The target is the ribonuclease P protein component from Chloroflexus aurantiacus.

Target sequence: MRRAYRLRRPEQFRRVRQEGRTFTSPWLILTVAPARRRTLRCGFVVSRRVGGAVQRNRARRRVREAVRLLLPRLTAGYDMVFTIRTPEVIDAPFTQLQDDITALLRQACLLPAPTNETVSPVSDTPLPQHERGSQ

Starting nanobody, numbered sequentially along the chain: QVQLAETGGGLVQPGGARTLSCAASESITNFDMHGWYRQAPGKPRELVAEIEDDGTTNYGDSLKGRFTISRDNAANTVNLQMNNLAPEDTALYYCNALQSRDDYFVLYWGQGTQVTVSS

Predicted complex (target, then binder):
């Protein structure tokens, strides 16, 4: 079975942490580095301070789901790592978790401003290339 | 590396129908979810439809009933059937595909295909 290489390979995580910009909230650390394709890669690391394996898996799933819902709105061409640093993530209201993640992504300039009705630079994300448009 | 290619765009008369197809460079069964998004000039990208590997679908608020997403494993495509098209459906349509693991996501985007509904 063919598997695409995962962001969690140690060298990919190391590059993001060494070269990336870091943004912090009470619950999360976001580190972001440029990538060279029309892809978004998101890795999730859970601090041992969160708890045991069951607690860490639950925290990971909650943050992953909140990020998953935002992925299609993010600017493409970046690798990022979310580090989950507190057990409070496990039981926080999901909407509050979403707000925390949204604020981090806005600080990183990966989401449009709250007023979506302006002509934003979002048009820099995938547009048809000449080979497609010239058929 | 994974590549997605959209086909099926073009000019359509109002009330018309069109099927968009998203081909992937590897088996579509390798992805947890596929989606179709659209972006009209001056507007943010919006969800049109998504389909999970278990067949669960989700549609943009006002699009269900006119648009249908489906997976064709034999053709290795994810298709968007669009019916009763109107000028407000004019947009650049993108497919995407999500690979998900316990501790990471990769989201891939196609280059997009233009659908234009003439008035």
């Amino acid at each position: 079975m063919r598997r695409a290489y995962r962001l969690r390979r140690p060298e990919q995580f190391r590059r993001v942490r060494q070269e990336g910009r870091t943004f912090t909230s009470p619950w999360l650390i976001l580190t972001v580095a440029p990538a060279r394709r029309r892809t978004l890669r998101c890795g999730f690391v859970v601090s041992r301070r969160v708890g045991g394996a069951v607690q860490r898996n639950r925290a990971r799933r909650r943050v992953r789901e909140a990020v998953r819902l935002l992925l299609p709105r993010l600017t493409a061409g970046y690798d990022m790592v979310f580090t989950i640093r507190t057990p409070e993530v496990i039981d926080a209201p999901f909407t509050q978790l979403q707000d925390d993640i949204t604020a981090l992504l806005r600080q990183a300039c990966l989401l449009p401003a709250p007023t979506n009705e302006t002509v934003s630079p979002v048009s820099d994300t995938p547009l048809p290339q000449h080979e497609r448009g010239s058929q | 590396q994974v590549q997605l290619a959209e086909t099926g765009g073009g000019l359509v008369q109002p009330g018309g129908a069109r099927t968009l197809s998203c081909a992937a460079s590897e088996s579509i069964t390798n992805f947890d979810m596929h989606g179709w998004y659209r972006q009209a000039p001056g507007k943010p990208r919006e969800l049109v439809a998504e389909i999970e590997d278990d067949g669960t679908t989700n549609y943009g608020d006002s699009l269900k009933g006119r648009f249908t997403i489906s997976r064709d494993n034999a053709a290795n495509t994810v298709n968007l059937q669009m019916n009763n098209l109107a000028p407000e459906d004019t947009a650049l349509y993108y497919c995407n595909a999500l690979q998900s693991r316990d501790d990471y996501f990769v989201l891939y985007w196609g280059q997009g295909t233009q659908v234009t509904v003439s008035s």

None of these binders has been made or tested, so all structures and effects on binding are predictions.

In round 1, E26K+R101Q+D103V is predicted to make the nanobody bind the target much worse than the starting design. Two of the replaced residues anchor the binder's CDR3: R101 makes a backbone hydrogen bond to target R64, and D103 pairs backbone to backbone with target F44. E26, in CDR1, has no steady contact. The variant cannot be placed reliably. Removing two acidic side chains may be costly against so arginine-rich a target, but the three effects cannot be separated.

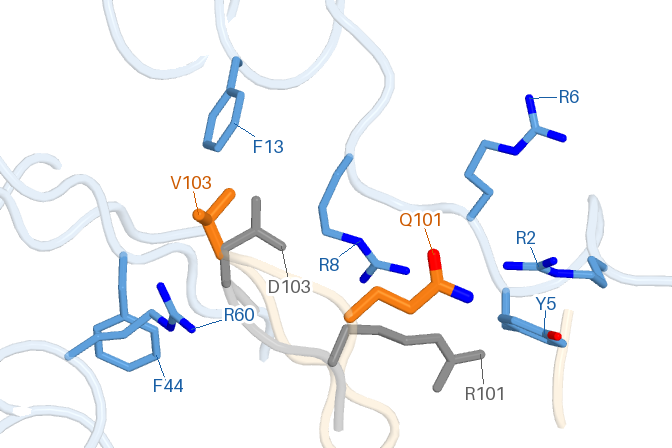
D103V and R101Q with target R6, F44 and R60, showing old side chains in gray, new ones in orange and target residues in blue. Here and below, any dashes link polar atoms that lie close in one sampled model; the text follows the consensus of the predictions, so the two can differ.

In round 2, the E52D+S100T variant is predicted to bind less avidly than the starting design. Binder E52, in CDR2, has no consistent contact, and S100, in CDR3, only grazes target R64. Both substitutions are conservative, yet the binding position becomes uncertain, which these sparse contacts do not explain.

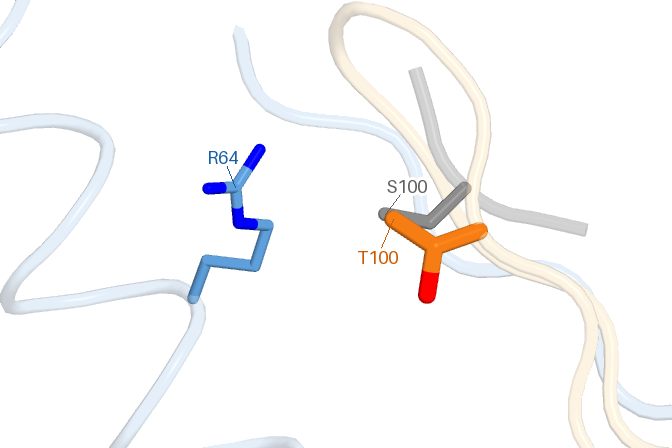
S100T with target R64.

Round 3 tries N30Q+V106Y, and the binder's predicted hold loosens sharply. Beforehand, N30 in CDR1 brushes target R2, and V106 in CDR3 rests against target R41. Afterward, no dependable arrangement emerges. Tyrosine is bulkier than valine and lacks its beta branching, so it may fit poorly, though N30Q could also contribute.

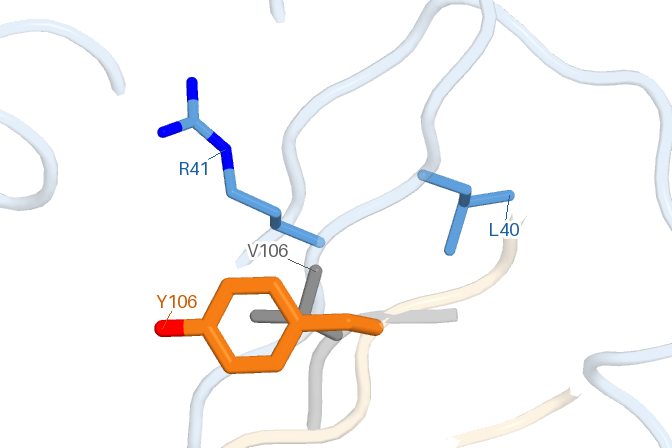
V106Y with target L40 and R41.

In round 4, N96S+Q99L is a predicted improvement in binding over the starting design. Neither new CDR3 residue touches the target steadily: N96 had no regular contact either, and Q99 only skimmed target A4. The binder shifts, and its Y104 leaves target L7. The benefit may come indirectly, through the shape of the loop. Both substitutions are carried forward.

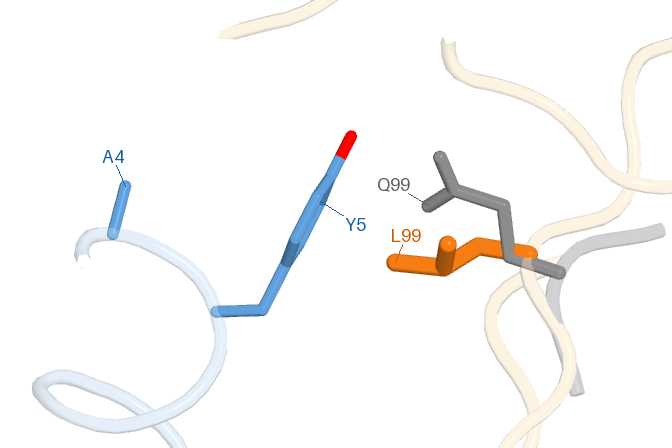
Q99L with target A4 and Y5.

In round 5, predicted binding by the V106F+Y108H variant trails that of the best design so far. Binder F106 keeps the contact with target R41 and also reaches target Y5. However, where binder Y108 lay against target T39, the smaller histidine only brushes R38 and T39. That lost packing may outweigh the added contact, or phenylalanine may itself be a poor fit.

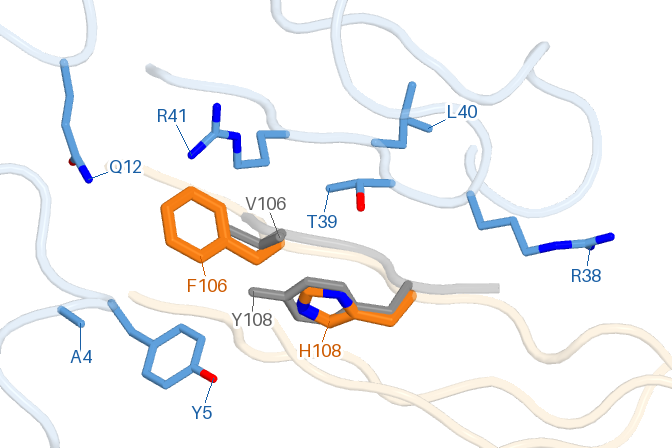
V106F and Y108H with target Y5, R38, T39 and R41.

In round 6, V106I is predicted to make the nanobody bind better. Isoleucine leans on target R41 just as valine did, while binder F105 stops packing against target C42. Isoleucine keeps the beta branching that suits an extended backbone and adds one carbon, which may cover the nonpolar stem of the arginine more fully. V106I joins the best design so far.

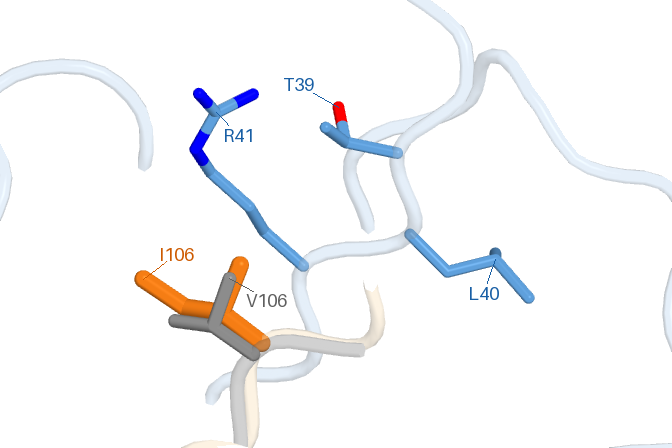
V106I with target T39, L40 and R41.

In round 7, the Y104A variant is expected to bind less avidly than the best design so far. In CDR3, the binder's tyrosine sits against target F13, whereas alanine makes only glancing contact with target C42, G43, F44 and R64. Binder N30 gains packing with target M1, and F105 regains it with target C42, apparently without making up the loss. This single substitution suggests that the large ring matters.

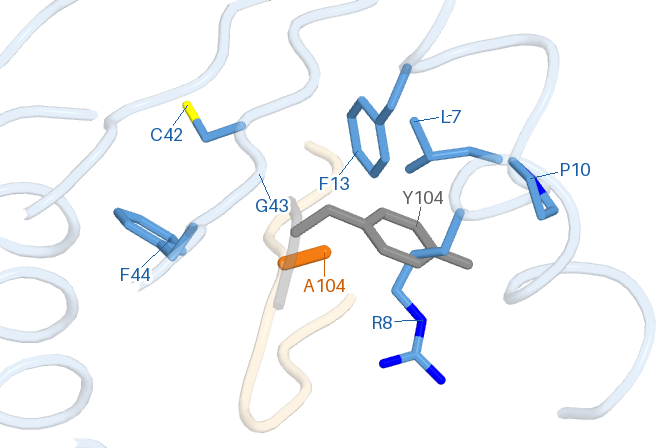
Y104A with target F13, C42, G43 and F44.

With E26P+Y104L+F105P in round 8, the modelled hold on the target loosens greatly. Binder E26 has no stable contact, but Y104 meets target F13, and F105 both pairs with the backbone of target C42 and nestles among F44, R64, R68 and L71. The variant has no trustworthy placement. Proline lacks the amide hydrogen used in strand pairing, making F105P a plausible cause, although the ring at 104 disappears too.

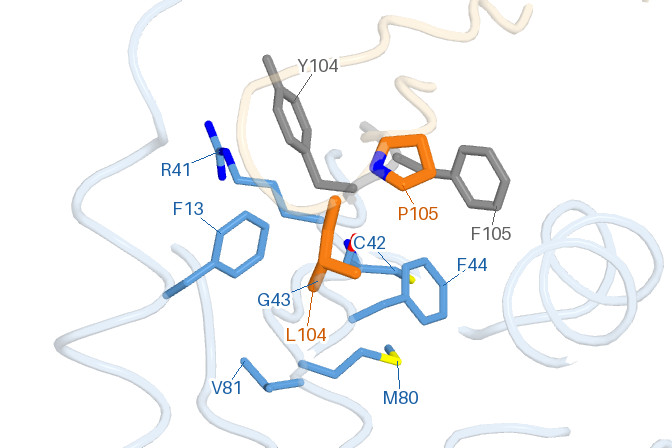
F105P and Y104L, laid onto the earlier design's pose, with target F13, C42, G43 and F44.

In round 9, D103G+F105L+Y108T is a large step backward in predicted binding. In the best design so far, D103 forms a salt bridge with target R9 alongside its backbone bond to F44, F105 sits between the target's strand and helix, and Y108 covers target T39. With all three side chains smaller, the complex is no longer well defined. Glycine removes a charge and may make the loop too flexible, but no one substitution can be blamed.

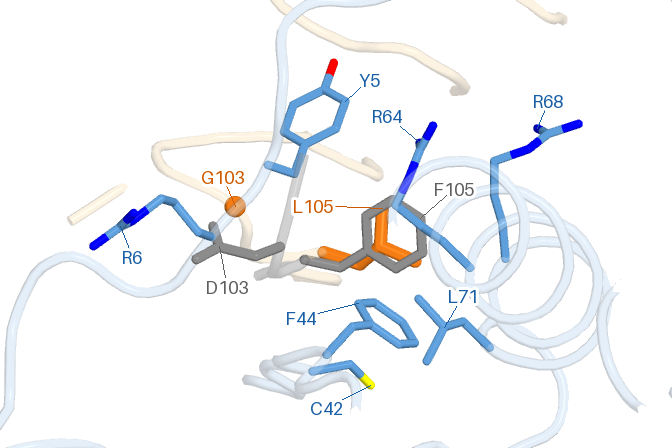
F105L and D103G with target C42, F44, R64, R68 and L71.

In round 10, computed binding by the R101Y+F105W variant falls far short of the best design so far. Binder R101 lay near the like charge of target R3; tyrosine instead rests on target R6 and makes a backbone hydrogen bond to R64. Binder W105 keeps the contacts of phenylalanine and adds target V67. The binder also shifts, perhaps to accommodate the larger rings, but the contacts alone do not account for the drop.

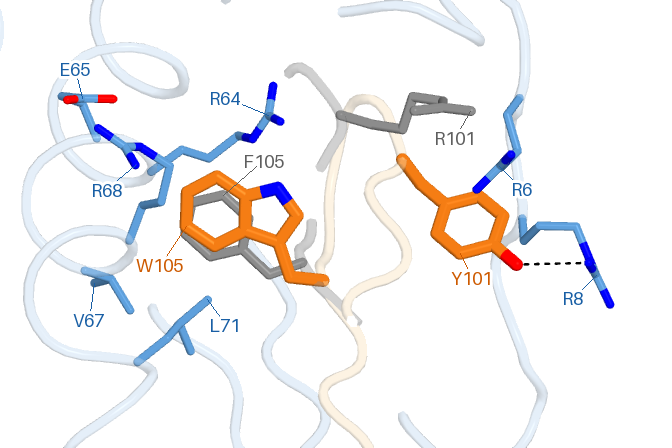
F105W and R101Y with target R6, R64, V67, R68 and L71.

In round 11, S100E makes essentially no difference to predicted binding. The binder's serine has no steady partner here, whereas glutamate forms salt bridges with target R64 and R68, and binder F105 picks up packing with target C42 and V67. Exposed salt bridges often repay little more than the cost of stripping water from their charges, which may apply here. The substitution is set aside.

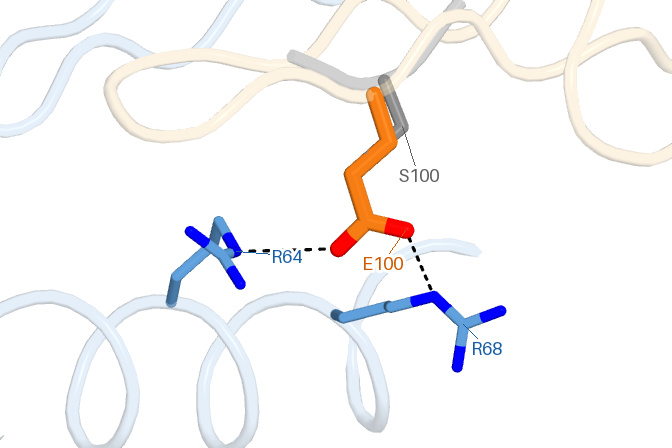
S100E with target R64 and R68.

In round 12, the M33I+S100E+F105L variant is predicted to bind more avidly than the best design so far. Binder I33, in CDR1, grazes target R68 as methionine did. E100 lies along target R64 and forms a salt bridge with it, despite the nearby negative charge of target E65. L105 preserves the backbone bond to target C42 and the packing with F44, R64, R68 and L71, and adds V67. Binder L98 also settles against target R68.

Since S100E alone was neutral, the gain probably involves F105L, M33I or the combination. Leucine may fit the space between strand and helix better than a flat ring, and evidently it need not cause the loss seen in round 9. All three substitutions are carried forward.

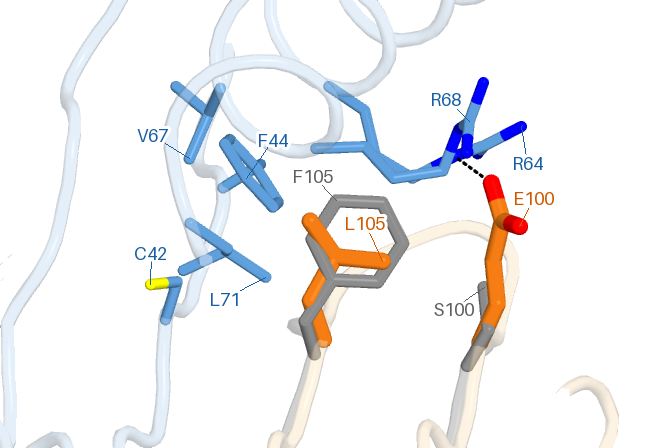
F105L and S100E with target C42, F44, R64, V67, R68 and L71.

With L99R in round 13, the predicted hold is about unchanged. Neither side chain engages the target steadily. Binder R101 loses its backbone bond to target R64, and Y104 its packing with target R8, at no apparent cost. Position 99 seems tolerant, and leucine stays.

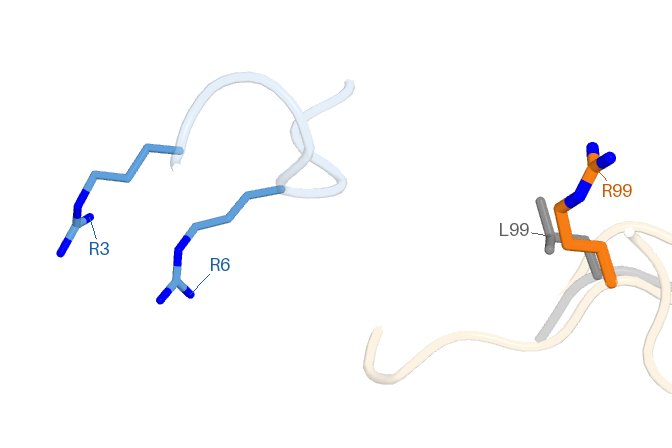
L99R with target R3 and R6.

In round 14, D32N is neither a gain nor a loss in predicted binding. This CDR1 position has no lasting target contact with or without its charge. Binder W109 gains a backbone hydrogen bond to target R38, while Y104 slips off target F13. These changes may offset each other, and D32 is retained.

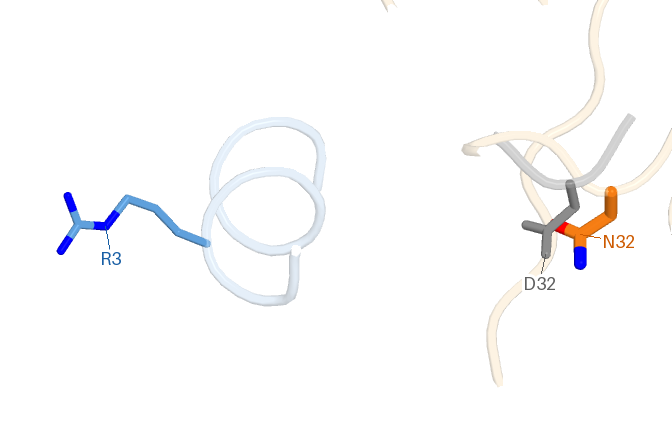
D32N with target R3.

In round 15, modelled binding by the E26L variant resembles that of the best design so far. Where the binder's glutamate had no regular partner, leucine rests against target Y5, and the binder shifts. This peripheral hydrophobic contact appears to add little, so E26 remains.

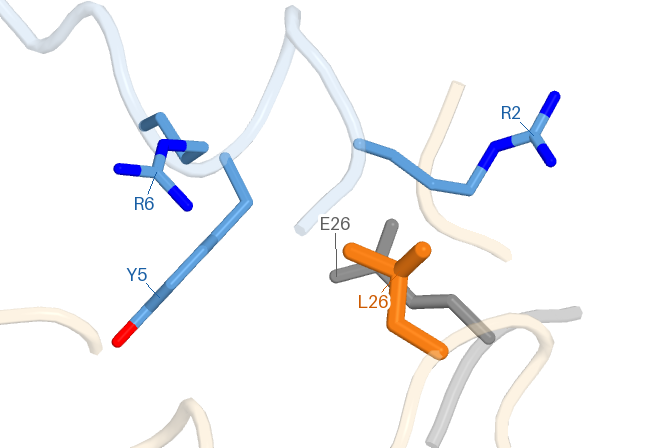
E26L with target R2, Y5 and R6.

In round 16, E100D is predicted to leave binding much the same. The shorter aspartate keeps the salt bridge with target R64, giving up the packing against it but also avoiding target E65. Binder Y104 loses contact with target R8. Either acid seems acceptable, and glutamate stays.

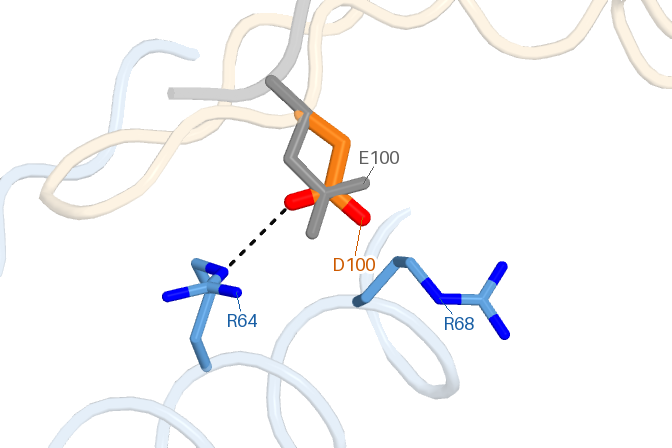
E100D with target R64 and R68.

In round 17, the E100V+R101G+L105F variant is expected to bind far less avidly than the best design so far. Binder V100 loses the contacts with target R64, although G101 keeps the backbone bond to it. F105 still pairs with target C42 but no longer reaches V67. The binder shifts, its L98 leaves target R68, and its Y104 trades target R8 for R9. The lost salt bridge, a more flexible loop and altered packing could each contribute.

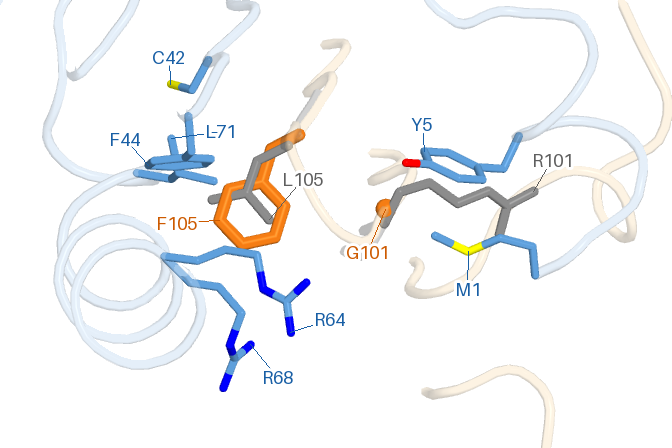
L105F and R101G with target C42, F44, R64, R68 and L71.

The best design overall is that of round 12, carrying M33I+N96S+Q99L+S100E+F105L+V106I. It is predicted to bind far better than the starting nanobody, with a confidently modelled interface.

Final sequence: QVQLAETGGGLVQPGGARTLSCAASESITNFDIHGWYRQAPGKPRELVAEIEDDGTTNYGDSLKGRFTISRDNAANTVNLQMNNLAPEDTALYYCSALLERDDYLILYWGQGTQVTVSS

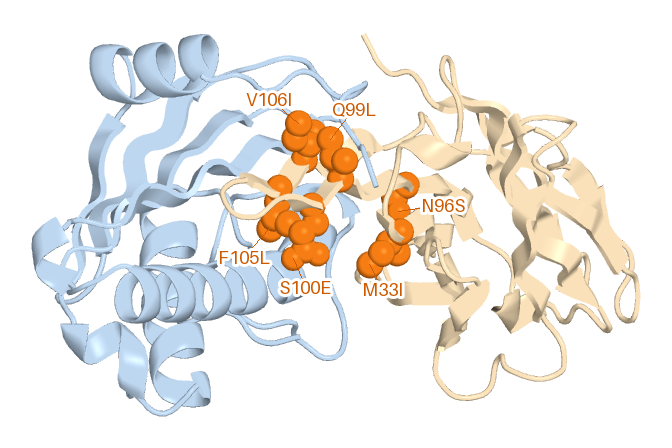
The whole final complex, with the target in pale blue, the binder in pale orange and side chains that differ from the start as orange spheres.

For this target, the predictions favor an extended CDR3 lying along a strand, with binder D103, L105, L107 and framework W109 pairing backbone to backbone with target F44, C42, L40 and R38. Hydrophobic side chains also cover the neighboring helix: binder L105 meets target R64, V67, R68 and L71, L107 meets L71, L98 meets R68, and Y37 and W109 meet P72.

The favored design has leucine at 105, a beta-branched isoleucine at 106 against target R41, and tyrosines at 104, against target R8 and F13, and at 108, against target T39. Only the choices at 104 and 106 are supported by single substitutions. An acid at 100 complements target R64, though it brings no predicted gain alone, and binder positions 26, 32 and 99 tolerate some change.

The predictions argue against shrinking Y104 to alanine. More tentatively, since these changes came in groups, they disfavor proline or tryptophan at 105, aromatic rings at 106, and replacing R101, D103 or Y108. Throughout, extra contacts or salt bridges are no guarantee of tighter predicted binding.